The target was a cyclophilin-like domain-containing protein from Sphingobacterium, possibly a single domain of it: MKLKITKGDKVITAILYENPTTKDFIAQLPLNVDMEDFAGKEKIFYPPKKLSTTERKAVSDPKIGDINVYAPWGNIAIFYGSYSGSRDLIRIGKITEGMDVINVTGTVKNVYFELLEQ

The starting binder was a nanobody, numbered sequentially along its chain: QVQLQESGGGLVQAGGSLRLSCAASERTSDDYVYGWFRQGPGKEREFAAAILLVDGYTYYADSVKGRFTISRDNDKNTVYLQMNSLKPDDTAVYYCAAFNPLSGRNPLGPENADYWGQGTQVTVSS

Computed backbone of the complex, before any changes:
Amino acid sequence: MKLKITKGDKVITAILYENPTTKDFIAQLPLNVDMEDFAGKEKIFYPPKKLSTTERKAVSDPKIGDINVYAPWGNIAIFYGSYSGSRDLIRIGKITEGMDVINVTGTVKNVYFELLEQ
Amino acid sequence: QVQLQESGGGLVQAGGSLRLSCAASERTSDDYVYGWFRQGPGKEREFAAAILLVDGYTYYADSVKGRFTISRDNDKNTVYLQMNSLKPDDTAVYYCAAFNPLSGRNPLGPENADYWGQGTQVTVSS
């Protein structure tokens, strides 16, 4: 499944993985959110309804472009900085195009998330 | 009601080291994030380092990565900032802050802290 993320006239495309956490996220789309900066490495927001974390595992090195849920807090985290070590993450997708839109410091306001049909 | 008290600031020559402490008056939940922020002369308060109590993971601003190390001692309710290879640009008031990430607000947004310390001055001379 594909995710379209829109900031103004700029578009980001991502793929979404199949799992219970991703299904819970998709069920809340479309969303308009502000993505806040976390530690200069992640853009984060909290979805309006809690996501399932039943498939969580101690996870692997997240990569730039990954879309994850941080299981202890329940936030969406989109990684745009370098990162090492493992974290309690659930992988829900990855950005395929348009990473430059979120590769900026600070809050990215009025970001529209919608599922592309197919 | 938690009170945060920083200590360990002072005057040091460039290349030197200091260790800051942030003592909490009582234990916070293990969900909390503790952070160090700093404010240099004429600058906005900026993030320096954070530690997540839930899993011990640490974050650093690029400007301090490799020189600063954040750590904790849960038995003493204390978070530390070891600052090595200090530069004049590190001169600032250093603030400790504690955040409850389960509030649904960005835990490192300065306006979202549950508790702030009063700050400790670090001055690095050339």

All structures and binding outcomes described here were computed rather than measured.

The first step combined V54→I and D55→N in CDR2 with G104→Y in CDR3, and the variant ranked worse than the starting design, which remained the template. V54 had rested on target P72 and D55 had hydrogen-bonded to target Y70, while G104 only grazed target Y46. The variant could not be placed reliably, so its contacts were unknown. Added bulk or the lost negative charge could have been responsible.

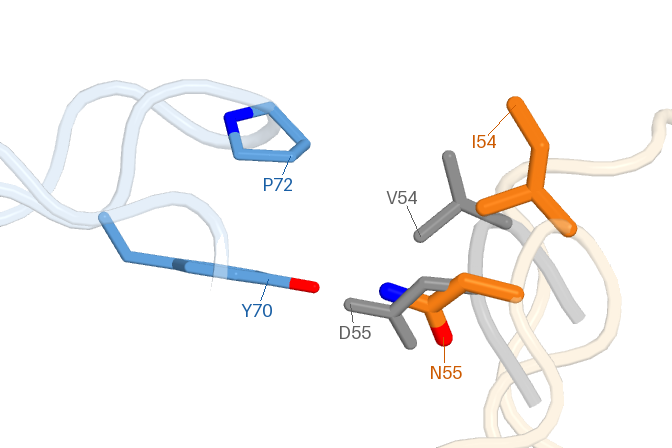
D55→N and V54→I overlaid on the template's pose near target Y70 and P72, with old side chains gray, new ones orange and target residues blue. Here and below, any dashes link polar atoms that lie close in one sampled model; the text follows the consensus of the predictions, so the two can differ.

With P101→W alone, in CDR3, predicted affinity fell. The proline had packed against target W73 while its backbone hydrogen-bonded to target Y46. Tryptophan is much larger and lacks proline's restraint on the backbone, and no dependable complex emerged with it.

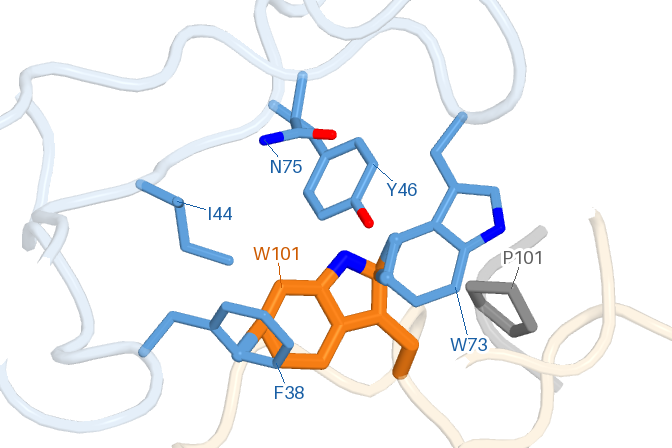
P101→W among target F38, I44, Y46, W73 and N75.

The next step, P101→L, also ranked worse. Leucine offered a smaller hydrophobic surface than tryptophan, yet the binding pose was again uncertain. Hydrophobicity alone was apparently not enough beside target W73.

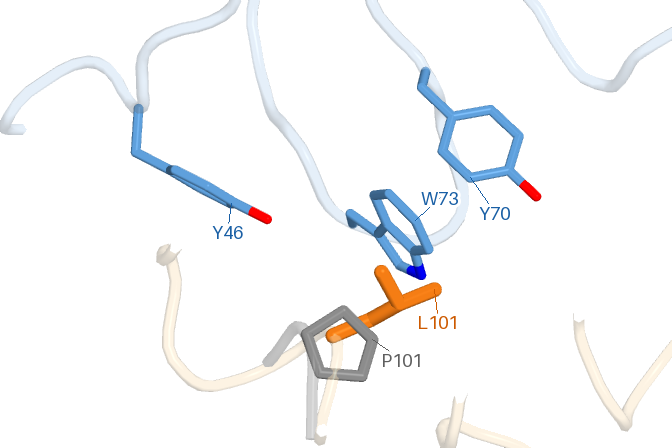
P101→L overlaid on the template's pose near target Y46, Y70 and W73.

Three CDR3 substitutions, P101→T, N106→I and L108→I, together gave what was expected to be a weaker binder. N106 had hydrogen-bonded to target E36 and the backbone of target D37, which an isoleucine side chain cannot do. L108 had lain against target F38 and A39. All three new residues branch close to the backbone and may have strained the loop, but there was no trustworthy pose to confirm this.

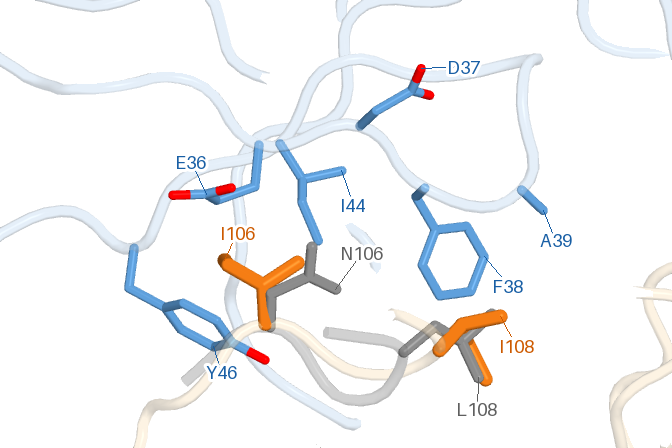
N106→I and L108→I near target E36, D37, F38 and A39.

Predicted affinity dropped with P101→E, and the pose was unresolved. Aromatic, aliphatic and acidic replacements had now each scored below proline when tested alone. This suggested that its compact, rigid ring mattered, perhaps by shaping CDR3 to meet target Y46 and W73.

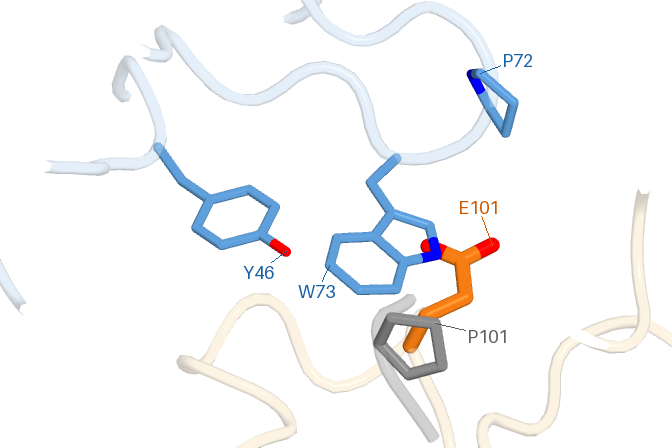
P101→E beside target Y46, P72 and W73.

The following step paired L52→F and Y57→W in CDR2 with P107→R in CDR3, and ranked worse. L52 had contacted target Y70 and W73, Y57 had leaned on target Y83 and R87, and P107 had met target F38 and W73. Enlarging all three may have crowded this largely aromatic surface, though the model found no convincing arrangement.

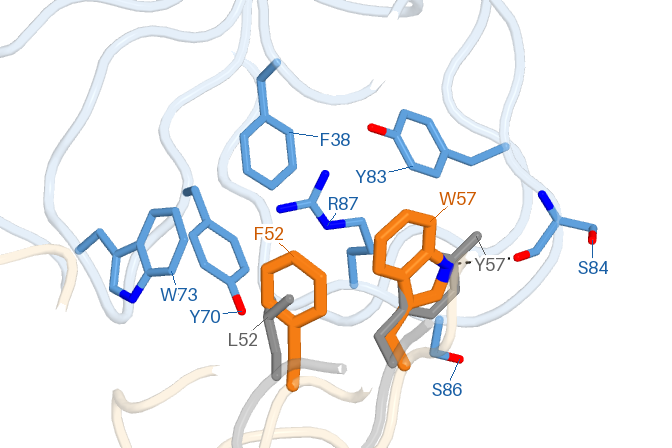
Y57→W and L52→F near target Y70, W73, Y83 and R87.

Predicted affinity rose with Y57→G in CDR2 plus L108→S and G109→K in CDR3, and this variant became the template. Glycine gave up the tyrosine's packing and its hydrogen bond to the backbone of target S84, but binder T58 now formed a backbone hydrogen bond there, and binder D55 reached target R87. S108 kept contact with target F38 and added a hydrogen bond to the backbone of target A39. K109 formed a salt bridge with target E36, where glycine had made no lasting contact.

Elsewhere, binder P101 lost its bond to target Y46, and binder L102 left target W73. The new polar pairings plausibly outweighed these losses, although no single substitution could be credited.

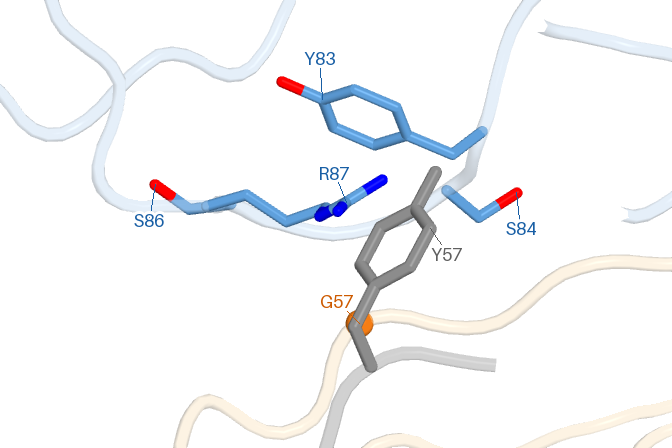
Y57→G beside target Y83, S84, S86 and R87.

The CDR3 substitutions S103→R, R105→E and N112→D ranked better still and were carried forward. None of the new side chains held a steady contact with the target, and of the old ones only R105 had brushed it, at Y46. In CDR2, L52 gained contact with target F38, and V54 and D55 with target Y70, while some contacts with target S84 and R87 disappeared. The contacts did not clearly explain the gain, which may have come indirectly through loop shape or charge.

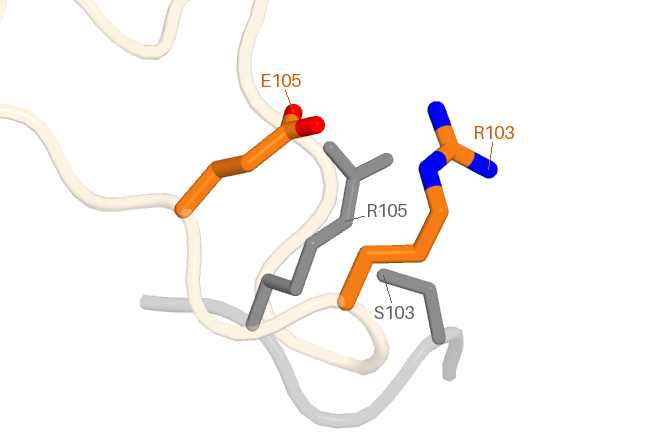
R105→E and S103→R, with no target residue close enough to be drawn.

Next came N106→P, S108→L and K109→G in CDR3, and predicted affinity fell sharply. In the template, N106 and S108 hydrogen-bonded to the target backbone at D37, S108 also bonded to the D37 side chain and the A39 backbone, and K109 paired with target E36. None of the replacement side chains could supply these bonds, a likely reason why no credible complex was obtained.

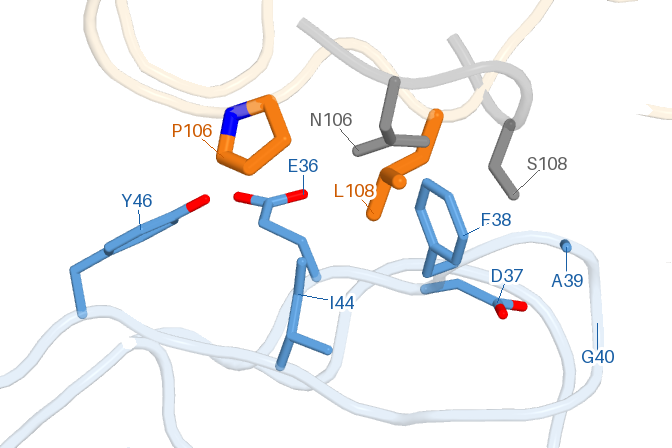
S108→L and N106→P near target E36, D37, F38 and A39.

A variant carrying Y59→R in CDR2 with L102→G and P107→V in CDR3 was expected to be a far weaker binder. Y59 had spread across target F38, A39, K41, E42 and Y83 and hydrogen-bonded to target E42 and R87. Arginine would remove that ring and bring positive charge near target K41 and R87. L102, back against target W73 in this template, lost its side chain, and P107 on target F38 lost its rigidity. The pose was too uncertain to separate these effects.

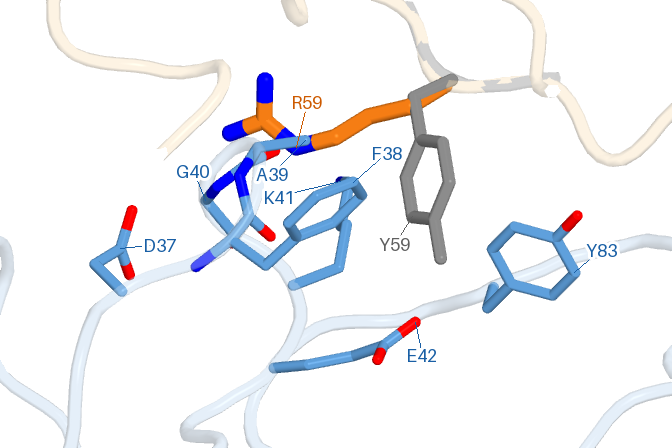
Y59→R overlaid on the template's pose near target F38, K41, E42 and Y83.

Combining P101→R, L102→P and S108→T in CDR3 ranked far worse. The first two altered residues that packed on target W73, and P101 had regained its backbone bond to target Y46. Threonine retained a hydroxyl, but its extra methyl may have fitted poorly by target D37 and A39. Without a reliable pose, this remained conjecture.

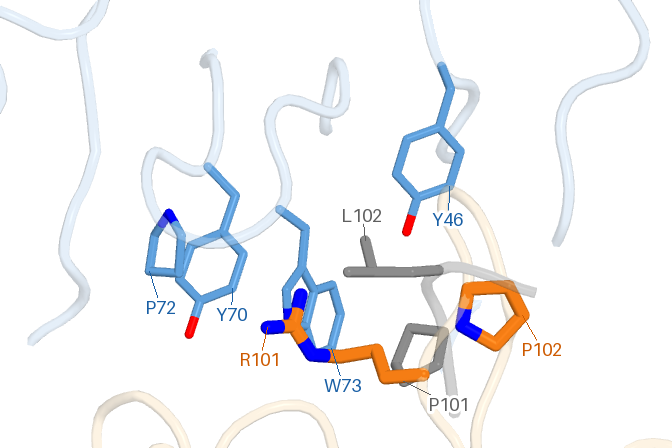
P101→R and L102→P overlaid on the template's pose near target Y46, Y70, P72 and W73.

The single CDR2 substitution L52→V raised predicted affinity and gave the new template. Leucine had touched target F38, Y70 and W73, whereas valine touched only W73. Meanwhile, binder D55 and Y59 both recovered packing against target R87. The shorter side chain may have let CDR2 settle closer, so that its neighbors gained what position 52 gave up.

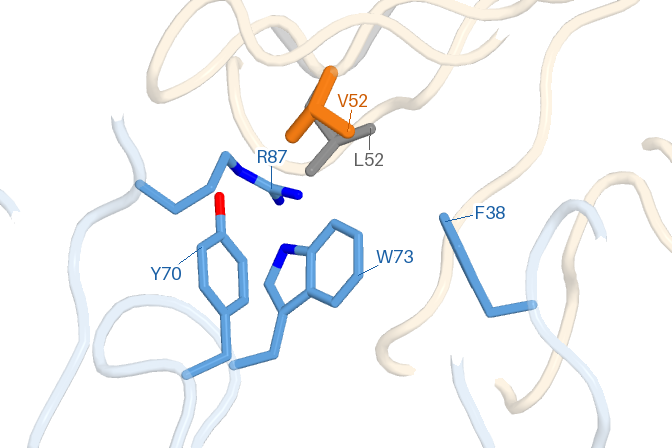
L52→V among target F38, Y70, W73 and R87.

Predicted affinity fell steeply with V33→P in CDR1 plus D55→E and Y59→R in CDR2. V33 had packed on target F38 and W73. D55 had formed a salt bridge with target R87 and hydrogen bonds to target Y70 and the D88 backbone. Glutamate kept the charge but might have overreached those partners, and the broad contact of Y59 was again sacrificed. The variant had no well-defined pose.

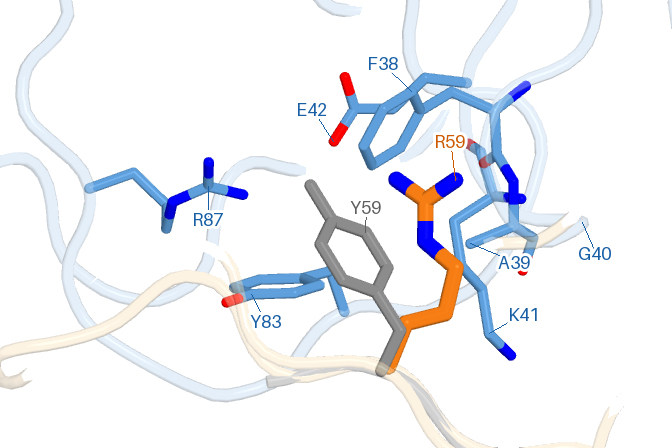
Y59→R overlaid on the template's pose near target F38, E42, Y83 and R87.

With V52→Y in CDR2 and P101→F and S108→H in CDR3, the design was expected to be a much weaker binder. Bulky rings replaced two compact residues on target W73 and the small serine bonded to target D37 and A39. Crowding was a reasonable guess, though the complex could not be modelled with confidence.

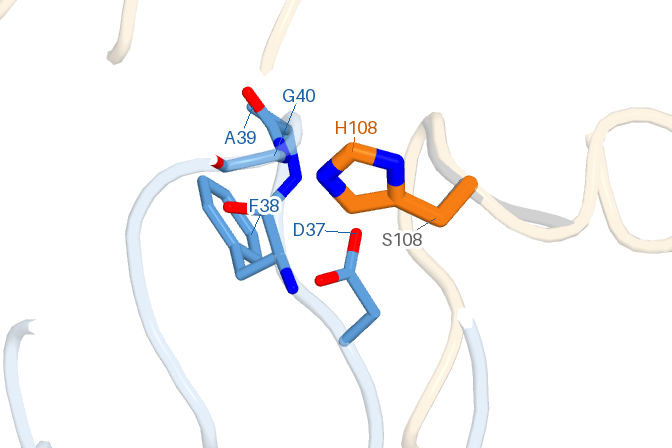
S108→H overlaid on the template's pose near target D37, F38, A39 and G40.

The combination of G57→E in CDR2 with P101→L and P107→M in CDR3 ranked far worse. G57 had only skimmed target Y83 and R87, and any attraction between glutamate and that arginine went unconfirmed because the pose was unsettled. Losing the prolines on target W73 and F38 may have loosened CDR3, and P101→L had already ranked worse alone.

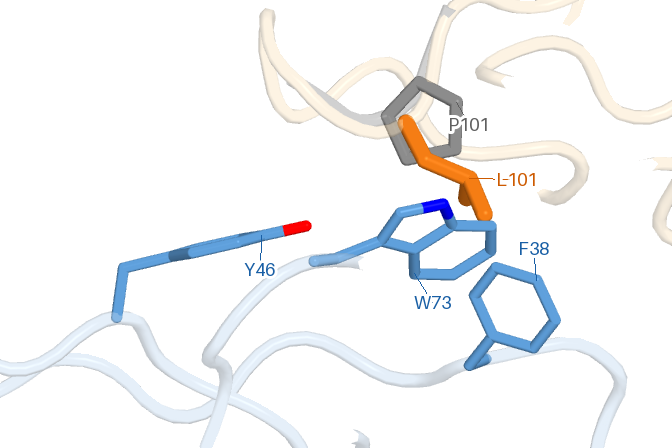
P101→L overlaid on the template's pose near target F38, Y46 and W73.

The best design overall carried L52→V, Y57→G, S103→R, R105→E, L108→S, G109→K and N112→D. It ranked far better than the start, with a moderately confident predicted interface: QVQLQESGGGLVQAGGSLRLSCAASERTSDDYVYGWFRQGPGKEREFAAAIVLVDGGTYYADSVKGRFTISRDNDKNTVYLQMNSLKPDDTAVYYCAAFNPLRGENPSKPEDADYWGQGTQVTVSS

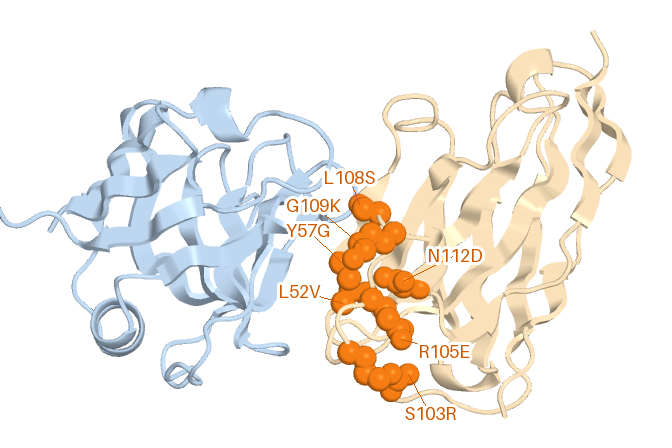
The whole final complex, with the target pale blue, the binder pale orange and side chains that differ from the start as orange spheres.

The predictions favored compact nonpolar residues against the target's F38 and W73, supplied by binder V33, V52, P101, L102 and P107. Single substitutions supported proline at 101 and valine over leucine at 52. Around this core, they favored matched polar partners: an aspartate at binder position 55 for target Y70 and R87, a tyrosine at 59 for target E42 and R87, a small hydrogen-bonding residue at 108 for target D37 and A39, and a positive charge at 109 for target E36. Those preferences rested on contacts and combined substitutions, so they were less certain. The changes to avoid, by these predictions, were replacing P101, adding bulk against the aromatic patch, and stripping out the polar side chains that anchored its edges.